# Varying a minibinder against a CBM-cenC domain-containing protein

The target was a CBM-cenC domain-containing protein from Streptosporangiaceae.

Target sequence: MTNDVAGWGGGGTPVRTDVSGLGFARQWAARYDTGSFVLSPQGAVTPGLTYTVSVYLRPESFPISGTVWIEFLDSGGGSLTFVNGAFSAPDGVVTRISMTGTAPTGAVTCWLVVTGENYAVNATSYTMCLIEQSASAGTYFDGSSPGAVWDGTPGNSTSTLPDAAAAPPPQSPYRRRRHLLIR

Starting binder: GRVKYEAEMELNEEDEEKFKGKSDEEVIDELTRIIYEVVEKHGVKNVEVDIYVDGNLIKVDIVGSEENAYILVKNFLEILGIKGKITIRMEKL

Predicted starting complex, target first:
Amino acid sequence: MTNDVAGWGGGGTPVRTDVSGLGFARQWAARYDTGSFVLSPQGAVTPGLTYTVSVYLRPESFPISGTVWIEFLDSGGGSLTFVNGAFSAPDGVVTRISMTGTAPTGAVTCWLVVTGENYAVNATSYTMCLIEQSASAGTYFDGSSPGAVWDGTPGNSTSTLPDAAAAPPPQSPYRRRRHLLIR
Amino acid sequence: GRVKYEAEMELNEEDEEKFKGKSDEEVIDELTRIIYEVVEKHGVKNVEVDIYVDGNLIKVDIVGSEENAYILVKNFLEILGIKGKITIRMEKL
Repeated sequence: MTNDVAGWGGGGTPVRTDVSGLGFARQWAARYDTGSFVLSPQGAVTPGLTYTVSVYLRPESFPISGTVWIEFLDSGGGSLTFVNGAFSAPDGVVTRISMTGTAPTGAVTCWLVVTGENYAVNATSYTMCLIEQSASAGTYFDGSSPGAVWDGTPGNSTSTLPDAAAAPPPQSPYRRRRHLLIR
Repeated sequence: GRVKYEAEMELNEEDEEKFKGKSDEEVIDELTRIIYEVVEKHGVKNVEVDIYVDGNLIKVDIVGSEENAYILVKNFLEILGIKGKITIRMEKL
């Protein structure tokens, strides 16, 4: 994958940023200072084969406690299946994260996804995305990372349970609304 | 854990041309249809959605598990295809 912003997406638009001297092995990174999830460039996959996605990131202000995914997509870019797990990354430090999964029937591409951060308050740079067909995980991916959770079950990484008698949400400034309850 | 995604969209001129002649209610109906299309296609479960429209401003709030909320918001935006400004914030609940 290239290290410019071409192909990088997410909940915000990244900006091509010079990260020389910040600990990356590349000069240029996709820097997110808006949005709340990151989508790497896509890589082609073959159903039934196993792939590892990886990336280097550097948060600027706070450590990240987030979730890294490998997500497999159909020909229209729609989600098919995923594997995810927790990770942590200290601020000001370049950290490598990765995730491994097996392409399901119908998969055409995959990508690396990061969720769980708000980039408006914690700008973060991403570069050196790699999508590889791997029968073996790299050293980083063998489960030795403190934040990695690997059981193949989608719900395991999201088991935080807030106790809340929630206050009603604040009123939106928008005048028209519709509420949907989806079971 | 549950999360709340807040997707705020400001339609540009190209987007407004696509929606030309539609009332805010017709826009809400179209957004609702797309949301249900994503829910059915991708097996999204246990989410609550709030849709707000005011002229060229659209906001969609999605509450659910991290996985379901992400899948819904990402696929919804892919289908909607807004070219204007989109900002998505997230809050852990």

Nothing was measured in a lab: every structure and every effect described here was a computational prediction.

## The binder's helices 2 and 3

The first variant combined D to L at position 24 with I to E at position 71. In the starting design, the initial template, D24 on helix 2 rested against target R176, while I71 on helix 3 grazed target W69, E71 and S79. The pair was expected to reduce affinity sharply, and the template stayed. No reliable binding arrangement emerged. Placing an acid near the target's own E71 may have caused repulsion, but neither swap was tested alone.

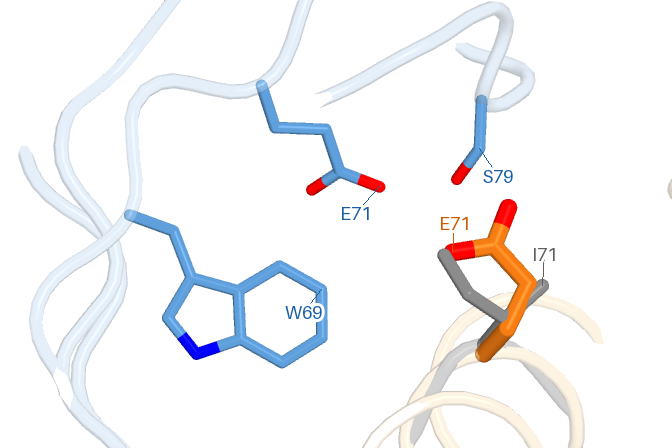
I to E at position 71, overlaid on the template's pose near target W69, E71 and S79, with the old side chain gray, the new one orange and target residues blue. Throughout, dashed lines are the polar contacts of just the one model drawn; the text follows the consensus of the predictions, so the two can differ.

Next came E to D at position 17 with K to I at position 74. E17, on helix 1, had no steady partner on the target. K74, on helix 3, hydrogen-bonded to target S79 and the G77 backbone and lay against W111. These swaps were expected to hurt badly and were dropped. The binder could not be placed with confidence, and suspicion fell on losing the well-connected lysine.

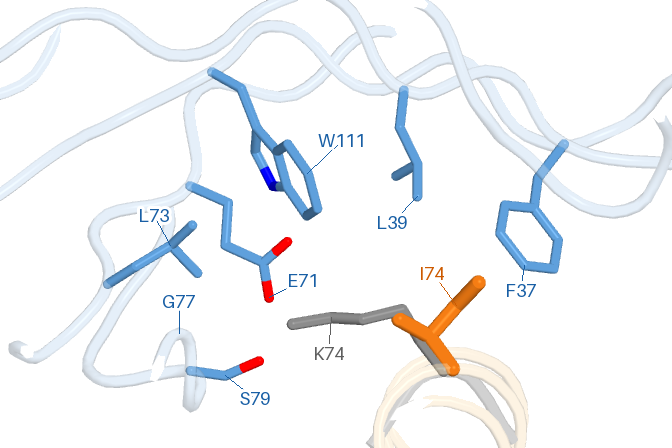
K to I at position 74, overlaid on the template's pose near target E71, G77, S79 and W111.

On helix 2, T to D at position 32 replaced a threonine that hydrogen-bonded to target R178 and touched L180. This swap was expected to enhance affinity, and the variant became the template. The aspartate formed a salt bridge with R178 and kept the L180 contact, while binder I28 gained contact with target R177. A full negative charge probably suited the arginine better than a neutral hydroxyl had.

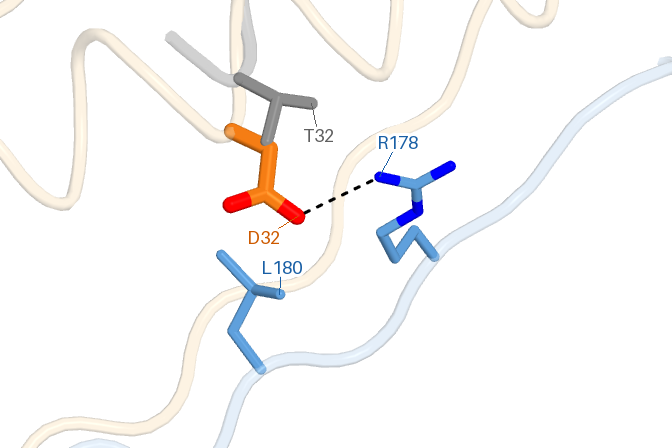
T to D at position 32, with target R178 and L180.

K to I at position 74 was then tried alone. In the new template, the lysine made a salt bridge with target E71 alongside its G77, S79 and W111 contacts. Affinity was expected to fall steeply, so the lysine stayed. Again no dependable pose appeared, showing that this swap could do the damage without the change at position 17. Isoleucine offered hydrocarbon surface, but its side chain could supply neither charge nor hydrogen bonds.

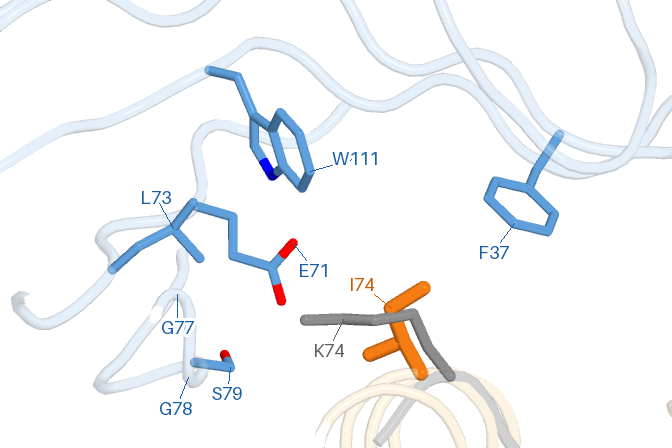
K to I at position 74, among target F37, E71, G77, S79 and W111.

Another variant made K to E at position 74, reversing the charge that faced target E71, G77, S79 and W111. It too was expected to hurt greatly and was discarded, with no trustworthy complex to inspect. Since both a nonpolar and an acidic replacement fared poorly, the site seemed to need a long, positively charged hydrogen-bond donor.

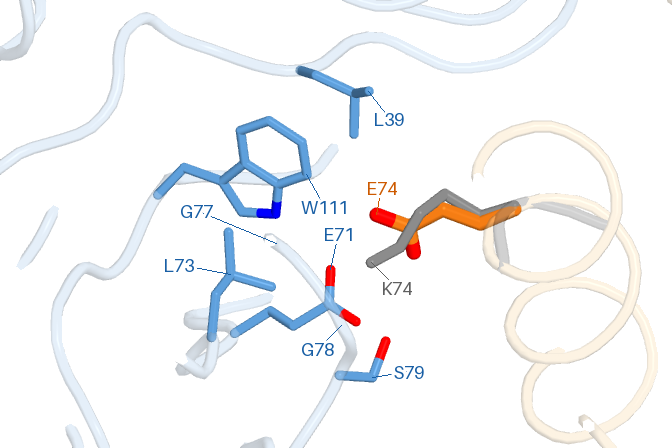
K to E at position 74, overlaid on the template's pose near target E71, G77, S79 and W111.

## Beside the target's arginine-rich tail

D to Y at position 24 put an aromatic ring where aspartate had leaned on target R176. The swap was expected to leave affinity about the same, and the template was retained. Tyrosine also lay against R176, suggesting that this position had room for bulk but gained little from it.

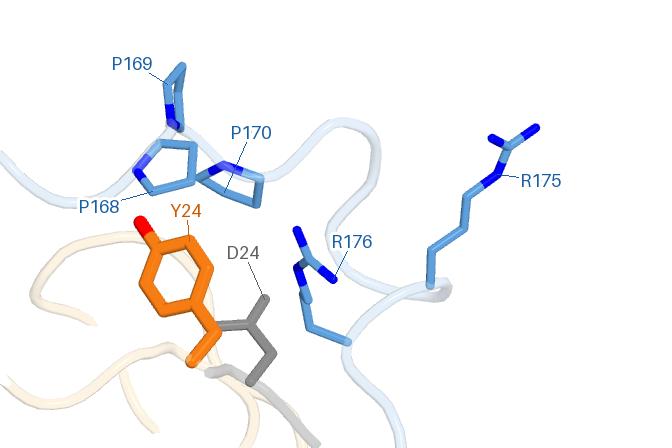
D to Y at position 24, with target P168, P169, P170, R175 and R176.

D to E at position 24 lengthened that same neighbor of target R176 by one carbon. This was expected to help, and it entered the template. The glutamate only brushed target R175 and R176. Elsewhere, binder I51 gained packing against target R178, while binder D50 lost packing against target H179 and binder V53 lost a backbone hydrogen bond to target R176. A longer reach toward the arginines may have mattered, but the contacts did not clearly explain the gain.

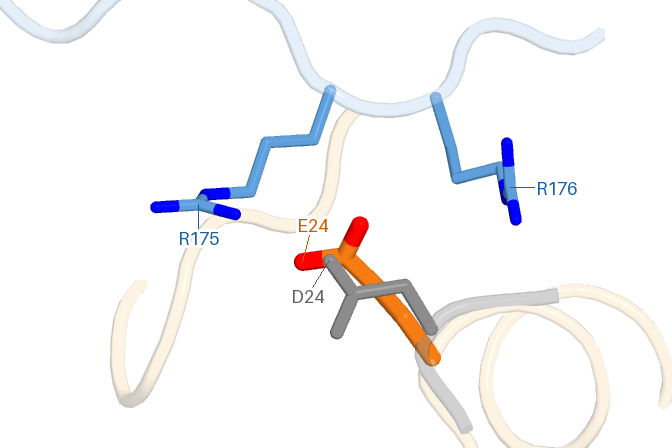
D to E at position 24, beside target R175 and R176.

## The target's glycine-rich loops and sheet face

H to L at position 42 replaced a helix 2 histidine that touched target S79 and hydrogen-bonded to its backbone. The swap was expected to reduce affinity and was not kept. Leucine still touched S79 but could not make the bond, and packing was lost elsewhere, including between binder Y70 and target E71. The exposed loop backbone probably favored a polar partner.

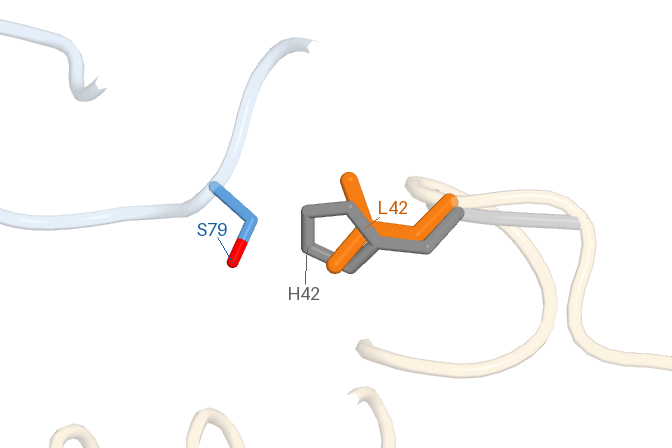
H to L at position 42, beside target S79.

On strand 4, T to D at position 87 altered a residue that only skimmed target G11 and G35. Enhanced affinity was expected, making this variant the template. The aspartate hydrogen-bonded to the G35 backbone; binder V73 also met target F37, although binder K45 lost touch with target R183. Carboxylates readily accept hydrogen bonds from backbone amides, so the swap may have turned a loose contact into an anchor.

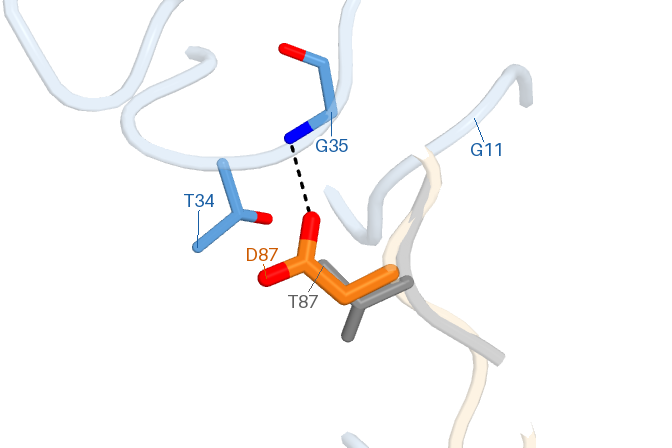
T to D at position 87, with target G11, T34 and G35.

One variant joined Y to K at position 52 with Y to K at position 70. Y52, on strand 2, lay along target Y174, R175 and R176. Y70, on helix 3, nestled among target F37, L39, W69, V113 and T115 and hydrogen-bonded to E71. Together the swaps were expected to hurt severely, and both tyrosines stayed. The prediction settled on no convincing pose. Lysine would plausibly be repelled by the arginines and fill the largely hydrophobic patch poorly, though the two effects could not be separated.

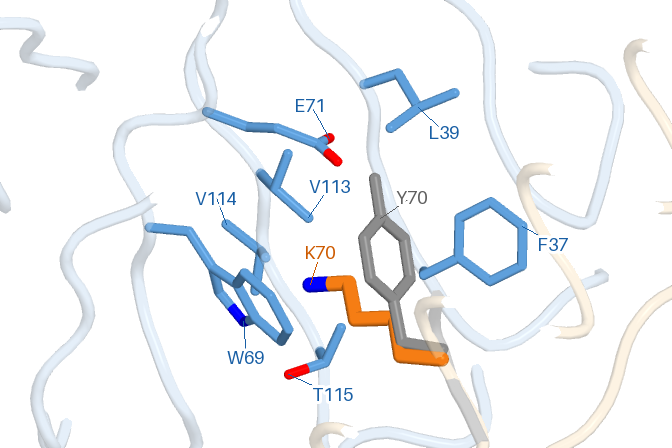
Y to K at position 70, overlaid on the template's pose among target F37, L39, W69, E71, V113 and T115.

E to R at position 78 came with I to A at position 88. E78, on helix 3, hardly reached target G76 and G77. I88, on strand 4, made backbone hydrogen bonds with target G11 and S36 and touched G11 and F37. The combination was expected to enhance affinity, and both swaps joined the template. R78 hydrogen-bonded to the backbones of target G76 and G77, while binder K74 gave up its bond to G77. A88 lost the F37 contact but preserved the backbone pairing. Arginine's ability to donate bonds to loop carbonyls offered a likely explanation, though neither swap could be credited alone.

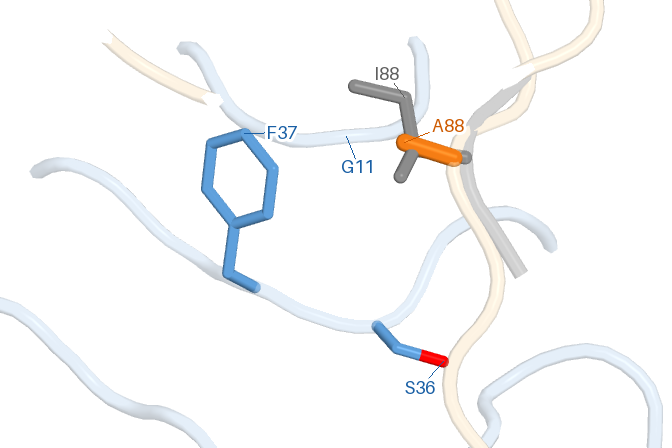
I to A at position 88, with target G11, S36 and F37.

## Along the target's terminal strand

V to L at position 39 was paired with V to A at position 47. Both valines, on helix 2 and strand 2 respectively, touched target I182, and V47 also bonded to it backbone to backbone. The pair was expected neither to help nor to hurt, leaving the template unchanged. L39 still touched I182, whereas A47 kept only the backbone bond. The larger side chain may have compensated for the smaller, or both positions may simply have been tolerant.

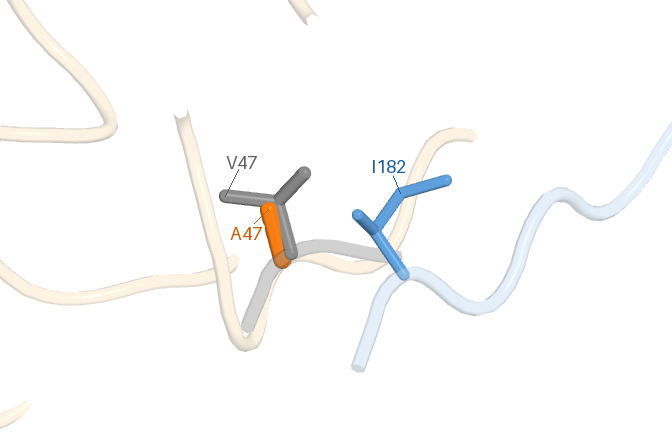
V to A at position 47, beside target I182.

Y to F at position 5 accompanied I to W at position 51. Y5, on strand 1, touched target F37. I51, on strand 2, made backbone hydrogen bonds with target R177 and R178 and rested against R178. This variant was expected to reduce affinity and was set aside. Both new side chains kept their packing partners, but the R177 backbone bond disappeared, as did a bond from binder D54 to target S172. Bulky tryptophan may have disturbed the strand pairing, although losing the tyrosine hydroxyl could also have contributed.

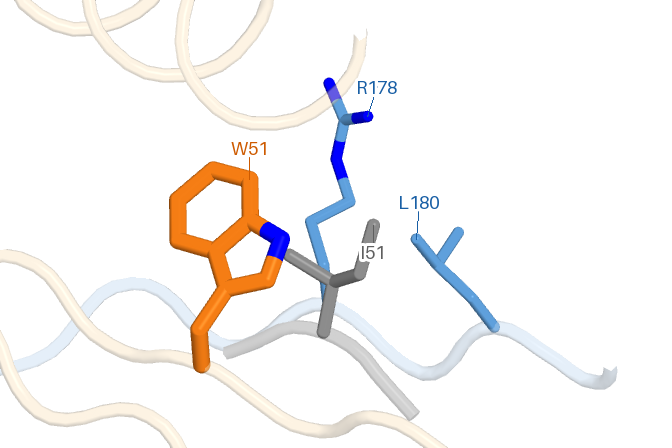
I to W at position 51, with target R178 and L180.

## The start of the binder's helix 3

E to L at position 67 replaced a glutamate that lay against target W69 and F82 and hydrogen-bonded to N84. The swap was expected to hurt, so glutamate remained. Leucine kept both aromatic contacts but lost the N84 bond, and binder I71 lost contact with target F82. Glutamate apparently did two jobs here, with its carbon stem against the rings and its polar tip at the asparagine.

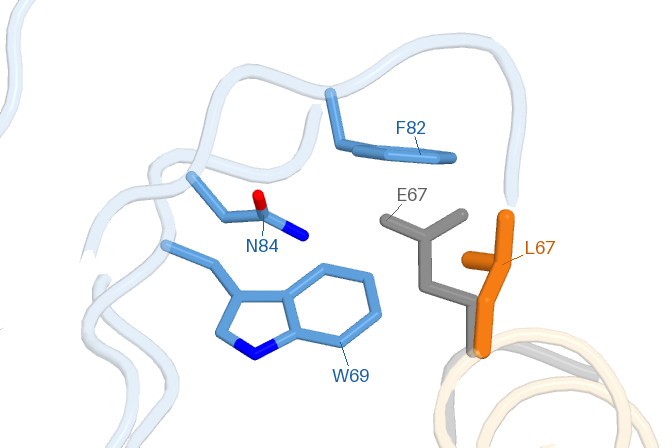
E to L at position 67, with target W69, F82 and N84.

E to K at position 66 reversed the charge of a residue that hydrogen-bonded to target T67 and T115. Little change in affinity was expected, and the template stood. Lysine kept a bond to T67 but not to T115. Threonine hydroxyls can both donate and accept hydrogen bonds, which may explain why either charge was accommodated.

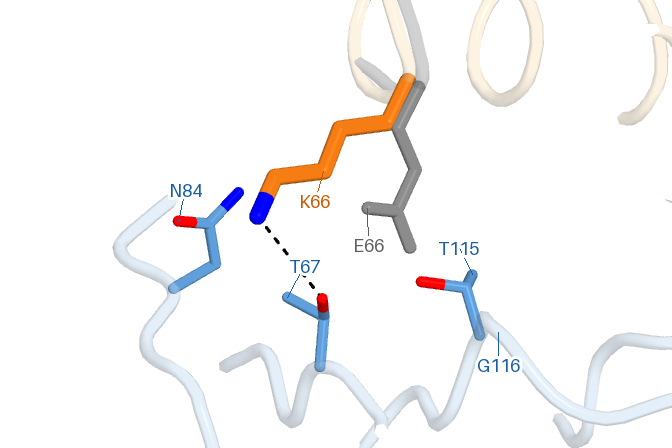
E to K at position 66, with target T67, N84, T115 and G116.

## The whole interface

The best design carried D to E at position 24, T to D at position 32, E to R at position 78, T to D at position 87 and I to A at position 88. Together these swaps were expected to enhance affinity greatly over the start, and the interface was predicted with confidence.

Final binder: GRVKYEAEMELNEEDEEKFKGKSEEEVIDELDRIIYEVVEKHGVKNVEVDIYVDGNLIKVDIVGSEENAYILVKNFLRILGIKGKIDARMEKL

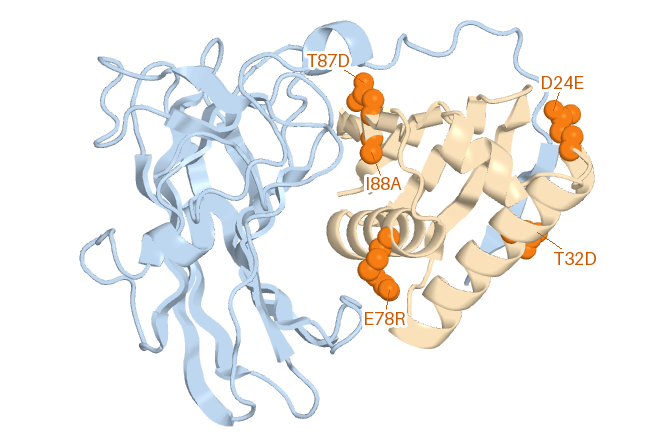
The final complex, with the target pale blue, the binder pale orange and side chains that differ from the start as orange spheres.

Along the target's tail, the predictions favored backbone pairing with binder strand 2, flanked by acids facing the arginines. Aspartate suited binder position 32, and glutamate suited position 24, where it reached a salt bridge with target R177 in the final model. Binder I35, Y36 and V39 supplied hydrophobic cover for target L180 and I182.

On the target's sheet and loops, the clearest preference was for lysine at binder position 74. The favored designs also kept tyrosine at 70 on the hydrophobic patch and hydrogen-bonding side chains at 42 and 67. Loop backbones were met by aspartate at 87 and by arginine at 78, the latter tested only alongside alanine at 88.

The predictions argued against isoleucine or glutamate at binder position 74, and against trading the hydrogen bonds at 42 or 67 for leucine. With less certainty, because these swaps came in pairs, they also discouraged an acid at 71, lysines at 52 and 70, and tryptophan at 51.